# Fitting a helical minibinder to Peptidase M52

The binder covers a patch of Peptidase M52 formed by two helical stretches and their adjoining loops. The surface is largely nonpolar, mixing leucine, isoleucine and proline with small glycines and alanines, but it also offers aspartates, serines and exposed backbone for polar contacts.

Target sequence: MTGTAARRSEEGLDISGEAHRTLVLGLGNAVLTDDGVGIHVVRRLDADADAGLPQGVTLRDGGTIGLGLLPEIADADALIVVDAAELHAAPGSVRVFEGAEMDARVGRSKGSAHEIALSDVMTAAAISGSRPERRALIAIQPENLSWGTEPTDAVAAAIPQACAAIAGLVDKWTR

The 78-residue starting binder: SREERRRRVVATYLAYALAIKAEVRALENGNPPGREARLARARLRLADIDAAYDAVYEHYGPDPELRGLFEAFRRENQ

The predicted pose of the binder on its target:
């Protein structure tokens, strides 16, 4: 499977006139039901011609890859991660953790292998001085993590909300 | 600079790999509290580091100075 990613473009300029590269990274395992929600969100945005995302936004299916994403994260000016996370909330609940709140949330992760890998890659980015200044985690509460390729109804219903949160962050950060 | 940042990224990845390998060895050779759970977790992290090697090398290895860091690492950690 070959991924297509939009490269940095001149029309993604911030108010300073410089190119702005935003990486939107969907994480998780698409064959574990709600654990794939981050990937479904990215796929939804990629398929939606009316999403309104500016140039310079790259949508990436990161799967369960951790440190293999370090070069892409290090090259980005801004990072949005979408993933299933235990929020102790109703299934399909969406939380947005920006900046230091993301760092704290990811640092407390003790869950799945890909959550540990995200913690590792964000730590490596921070230590190397390459952590994007603008960064956020969009976390979605899963209901079912057994084998399956489609999210539960509750989690699927959260996908439009997550897409809107991504668009809102992008808009906020490029003003 | 961009070159300094890229060098730091490569150095950080390689240092992380060394630290995790050392942690695995220490857990294998000792009997600290929570050894089994900590070892299982450390081995998952090591597997991620190993799986990441090709991608990190492919991205940075075209630069001969950065490639040299990877080659030195492999000689020391075979």
């Amino acid at each position: 499977m070959t991924g297509t990613a939009a490269r940095r473009s001149e029309e993604g300029l911030d108010i300073s006139g410089e190119a702005h590269r935003t990486l939107v990274l969907g994480l998780g395992n698409a064959v574990l039901t709600d654990d794939g929600v981050g990937i479904h969100v990215v796929r939804r945005l990629d398929a939606d011609a009316d999403a309104g995302l500016p140039q310079g936004v790259t949508l990436r299916d990161g799967g369960t890859i951790g440190l293999g994403l370090l070069p892409e994260i290090a090259d980005a000016d801004a990072l949005i991660v979408v993933d299933a996370a235990e929020l102790h909330a109703a299934p399909g609940s969406v939380r947005v953790f920006e900046g230091a709140e993301m760092d704290a949330r990811v640092g407390r992760s003790k869950g799945s292998a890909h959550e540990i890998a995200l913690s590792d890659v964000m730590t490596a980015a921070a230590i190397s001085g390459s952590r994007p200044e603008r960064r956020a985690l969009i976390a979605i509460q899963p209901e079912n993590l057994s084998w399956g390729t489609e999210p539960t109804d509750a989690v699927a219903a959260a996908i439009p909300q997550a897409c809107a949160a991504i668009a809102g962050l992008v808009d906020k950060w490029t003003r | 600079s961009r070159e300094e940042r890229r060098r730091r990224v490569v150095a950080t990845y390689l240092a992380y790999a060394l630290a995790i390998k050392a942690e695995v060895r220490a857990l294998e050779n000792g009997n600290p509290p929570g050894r089994e759970a900590r070892l299982a977790r450390a081995r998952l992290r090591l597997a991620d580091i190993d799986a990441a090697y090709d991608a990190v090398y492919e991205h940075y290895g075209p630069d001969p100075e950065l490639r040299g860091l990877f080659e030195a690492f492999r000689r020391e950690n075979q």

One stretch of the target runs from I65 to D75 and the other from I116 to S130, and the binder lays its first and second helices across them. Nothing here is measured: all structures and effects on binding come from computational prediction.

## 1. Y16H

Problem: Is the Y16H mutant predicted to outperform the starting binder, our first working design?

Solution: No, it underperforms. Y16, on the binder's first helix, rests against target L67 and D120 and hydrogen-bonds to D120. The shorter histidine only grazes them, which probably leaves this spot underfilled.

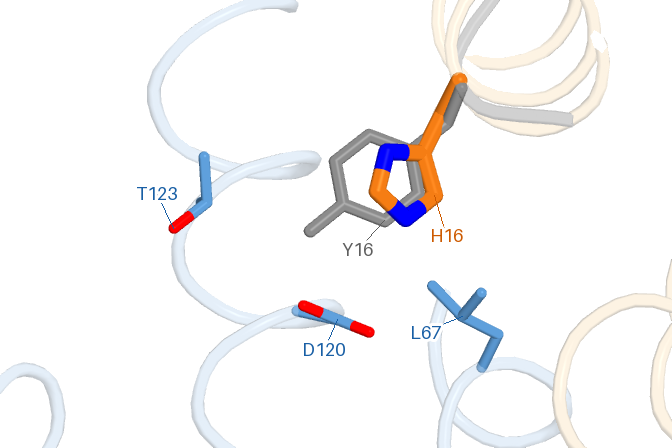
Y16H near target L67, D120 and T123, with the old side chain gray, the new one orange and target residues blue. The close-ups each come from a single predicted structure, whose polar contacts are dashed; some don't hold up in repeat predictions, and the text doesn't count them.

## 2. Y16K

Problem: A quick check on Y16K: predicted gain, loss, or wash?

Solution: Loss. Lysine forms a salt bridge with target D120 but gives up tyrosine's contact with L67. Pairing charges apparently does not make up for the lost nonpolar contact.

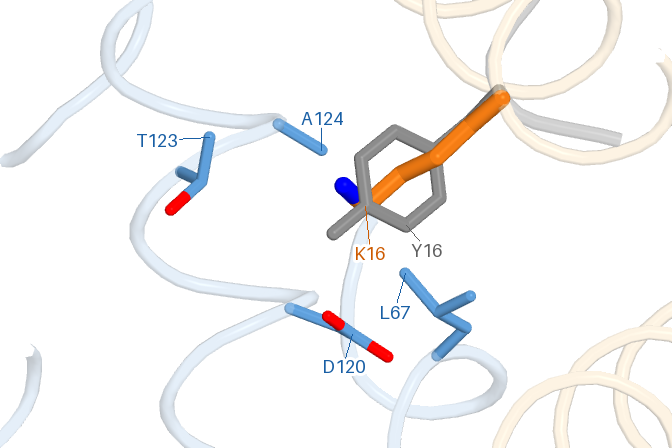
Y16K beside target L67, D120, T123 and A124.

## 3. A52Y and H59W

Problem: True or false: the mutant with A52Y and H59W is expected to bind better than the working design.

Solution: False, it does far worse. On the binder's second helix, A52 sits against target L67, while H59 touches P71 and hydrogen-bonds to D75. The mutant cannot be placed reliably on the target. Crowding by the larger rings is plausible, but neither edit can be blamed alone.

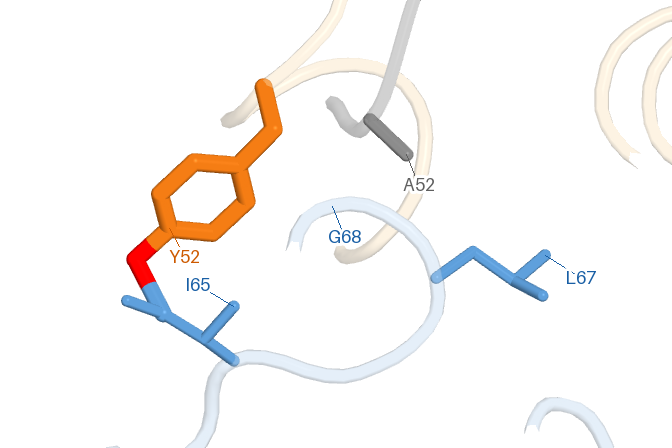
A52Y with target I65, L67 and G68.

## 4. D48Y

Problem: Does D48Y beat the working design in predicted binding?

Solution: No, it falls behind. D48, on the binder's second helix, hydrogen-bonds to the target backbone at G66 and L67. Tyrosine reaches instead to target A113 and A117, bonding to the backbone of A113. The short carboxylate's hold on the start of a target helix seems to be worth more.

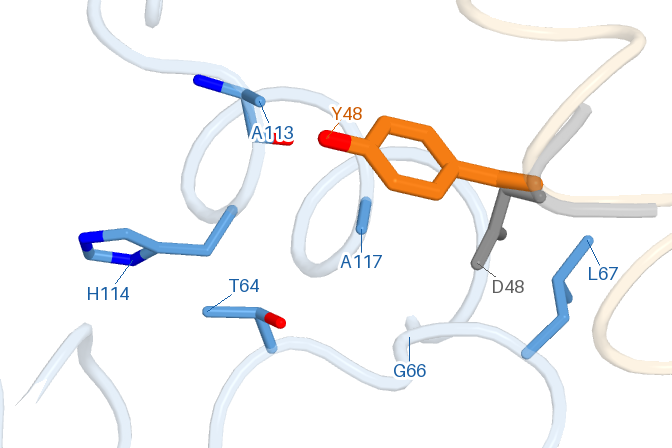
D48Y among target G66, L67, A113 and A117.

## 5. R5K

Problem: Is R5K a computed gain, loss, or wash?

Solution: Gain. Near the start of the binder's first helix, lysine keeps arginine's contact with target S130 and adds a hydrogen bond to the backbone of A74. Its smaller charged tip may approach that backbone more easily. R5K joins the working design.

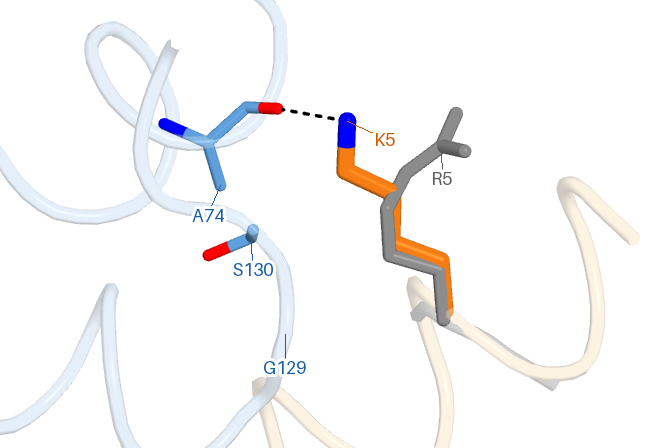
R5K near target A74, G129 and S130.

## 6. V9F and A55T

Problem: True or false: V9F with A55T improves the working design's predicted binding.

Solution: False, it is much worse. Binder V9, on the first helix, nestles against target L70 and S128, while A55, on the second, just brushes target G68. No dependable bound arrangement emerges for the mutant. Phenylalanine may overfill valine's space, though the edits are not tested separately.

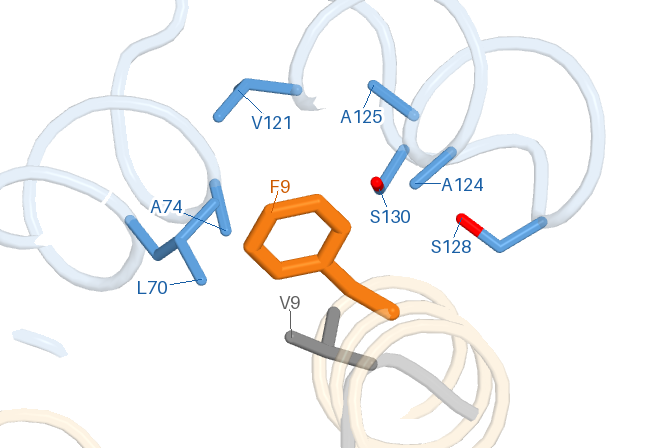
V9F among target L70, A74, A124, S128 and S130.

## 7. Y16M

Problem: Is the Y16M mutant expected to outperform the working design?

Solution: Yes, by a wide margin. In the working design, binder Y16 now leans only on target D120. Methionine touches both D120 and A124, and binder Y13 gains contact with target L67. A flexible, nonpolar chain seems to fit here better than a ring or charged lysine. Y16M is carried forward.

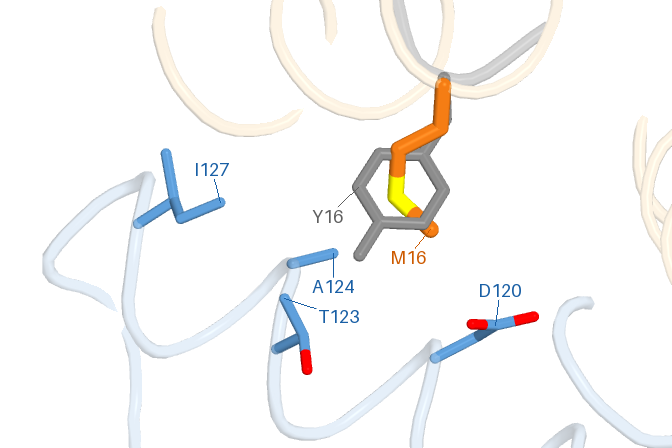
Y16M beside target D120, T123, A124 and I127.

## 8. A52H

Problem: A quick check on A52H: modelled gain, loss, or wash?

Solution: A large loss. Alanine lies against target L67, whereas histidine meets G68. Other contacts shift too: binder T12 gains target S128 and M16 gains L67, but D48 loses its packing against L67, and binder R2 nears the similarly charged target R21. The ring probably forces the binder to sit differently.

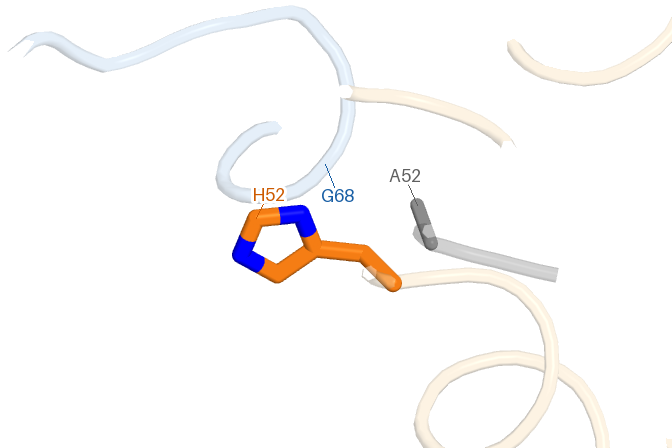
A52H at target G68, with the old binder laid onto the new pose.

## 9. R45V and H59D

Problem: True or false: R45V with H59D is predicted to outperform the working design.

Solution: False, it falls far short. On the binder's second helix, R45 lies along target I116 and forms a salt bridge with D120, while H59 engages P71 and D75. The mutant's placement is uncertain. Valine cannot keep the salt bridge, and aspartate might repel D75, so either edit or both could be responsible.

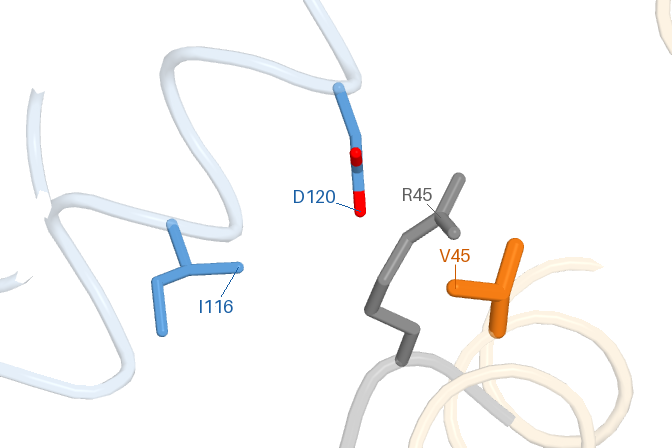
R45V facing target I116 and D120.

## 10. R41I

Problem: Does R41I outperform the working design in computed binding?

Solution: No, they perform alike. R41, on the binder's second helix, rests on target I116, which isoleucine hardly reaches. That contact appears to contribute little. The working design keeps R41.

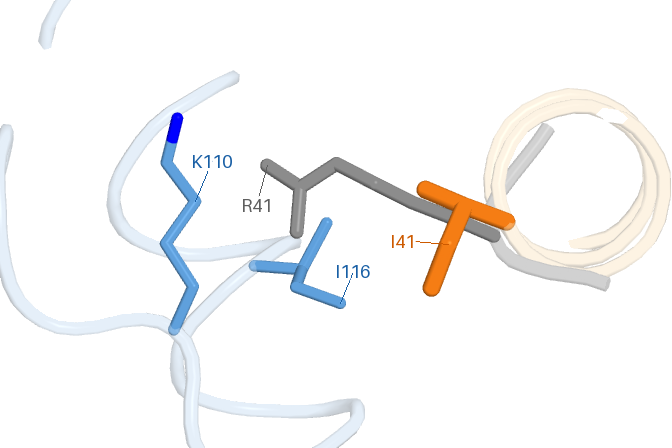
R41I near target K110 and I116.

## 11. T12V

Problem: Is T12V a predicted gain, loss, or wash?

Solution: Wash. T12, on the binder's first helix, contacts target A124 and I127. The similarly shaped valine keeps both and adds S128, suggesting that shape matters more here than threonine's hydroxyl. T12 stays.

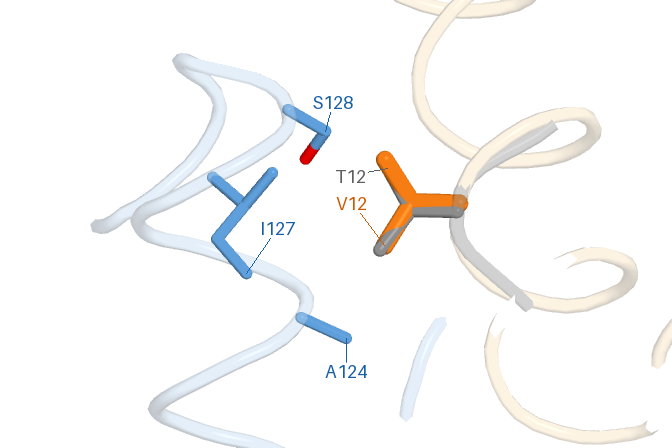
T12V against target A124, I127 and S128.

## 12. V56D

Problem: True or false: V56D is expected to bind better than the working design.

Solution: False, it does far worse. V56, on the binder's second helix, covers the nonpolar ring of target P71. With aspartate, no trustworthy complex is predicted. Burying a charge against proline, which offers it no hydrogen bond, is probably costly.

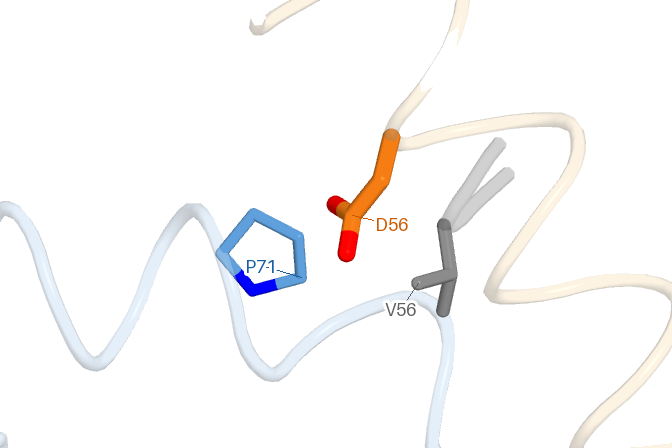
V56D opposite target P71.

## 13. R8E

Problem: Is the R8E mutant predicted to outdo the working design?

Solution: No, it underperforms. R8, on the binder's first helix, touches target S128 and hydrogen-bonds to its backbone. Glutamate keeps the contact but cannot donate a hydrogen bond to a backbone carbonyl, a likely reason for the drop.

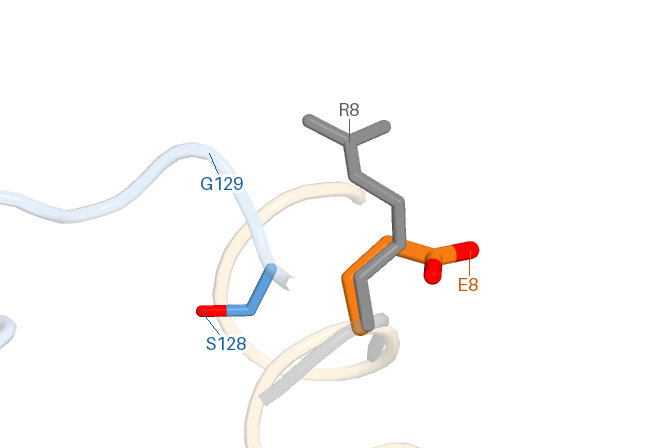
R8E beside target S128 and G129.

## 14. A52S

Problem: A quick check on A52S: computed gain, loss, or wash?

Solution: A large loss. Serine trades alanine's contact with target L67 for a hydrogen bond to the backbone of G68. Binder R2 gains a salt bridge to target D75 and binder Y13 makes new contacts at L67 and L70, while binder R45 comes away from I116. Even a hydroxyl seems enough to unsettle this close fit.

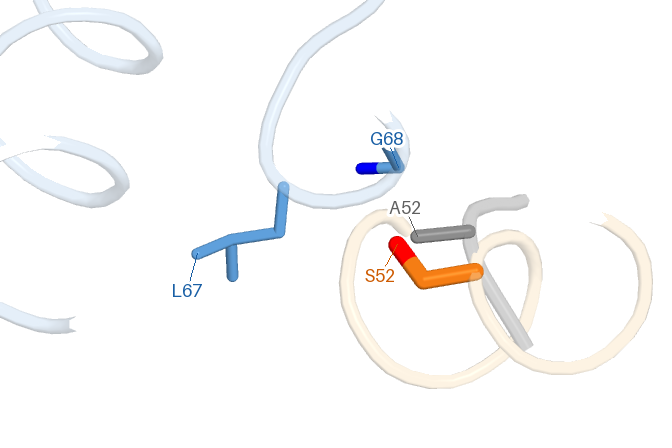
A52S near target L67 and G68.

## 15. V56F

Problem: True or false: V56F would beat the working design in predicted binding.

Solution: False, it trails by a long way. Binder V56 fits against target P71, but the mutant's position on the target is too uncertain to assign contacts. Phenylalanine is also nonpolar, so its bulky, rigid ring is the likely problem.

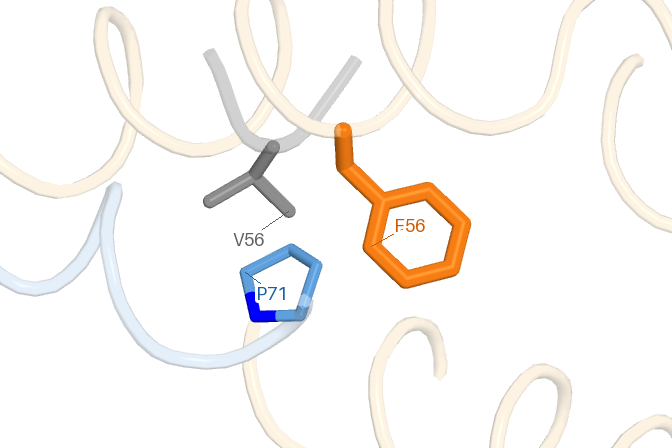
V56F opposite target P71.

## 16. A55V and V56L

Problem: Is the mutant with A55V and V56L predicted to outperform the working design?

Solution: Yes, it does better. Binder A55 only skims target G68 and P71, whereas valine settles onto G68. Leucine at binder position 56 keeps the contact with P71, although binder Y13 loses target L67. Modestly larger aliphatic side chains may fill the gap more fully, but the credit belongs to the pair. Both edits are kept.

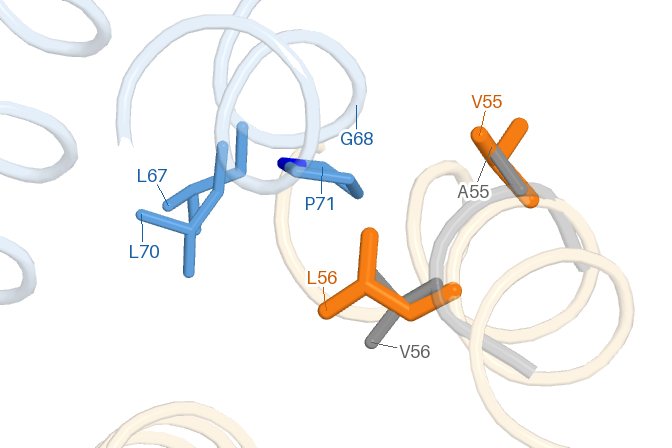
A55V and V56L with target L67, G68, L70 and P71.

## The resulting design

The best design overall carries R5K, Y16M, A55V and V56L. It is predicted to bind far better than the start, and its interface is modelled with confidence.

Final sequence: SREEKRRRVVATYLAMALAIKAEVRALENGNPPGREARLARARLRLADIDAAYDVLYEHYGPDPELRGLFEAFRRENQ

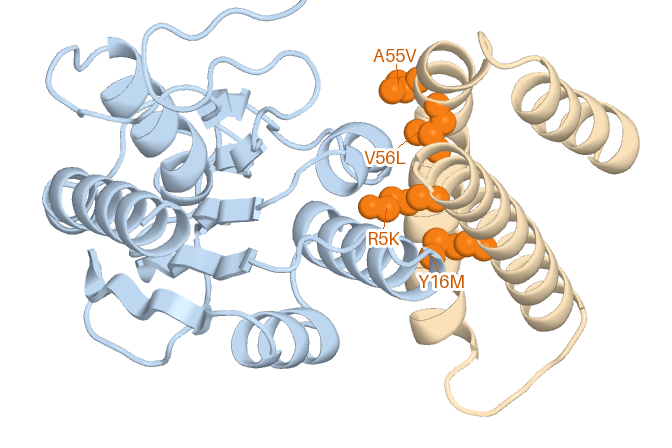
The whole final complex, with the target pale blue, the binder pale orange and side chains that differ from the start as orange spheres.

## What this target wants from a binder

The predictions favor a closely fitted, mostly nonpolar core. On the binder's first helix, V9 meets target L70 and S128, and either threonine or valine at position 12 covers A124 and I127. Position 16 does best with methionine, which spans target L67, D120 and A124 in the final model. On the second helix, I49 and a small A52 rest on target L67, while medium-sized aliphatic residues at 55 and 56 cover G68 and P71, with binder Y60 also touching P71.

Around that core, the predictions favor polar side chains with specific partners: binder R8 with the backbone of target S128, and binder D48 with that of L67. Lysine is preferred to arginine at position 5, though its bond to target A74 is absent from the final model. Binder R45 and H59 pair with target D120 and D75, but their separate contributions are untested. Position 41 tolerates isoleucine.

The changes to avoid are histidine or serine at binder position 52, aspartate or phenylalanine at 56, histidine or lysine at 16, and edits that remove the backbone hydrogen bonds at 8 and 48. On this surface, a new polar bond is not expected to make up for a poorer nonpolar fit.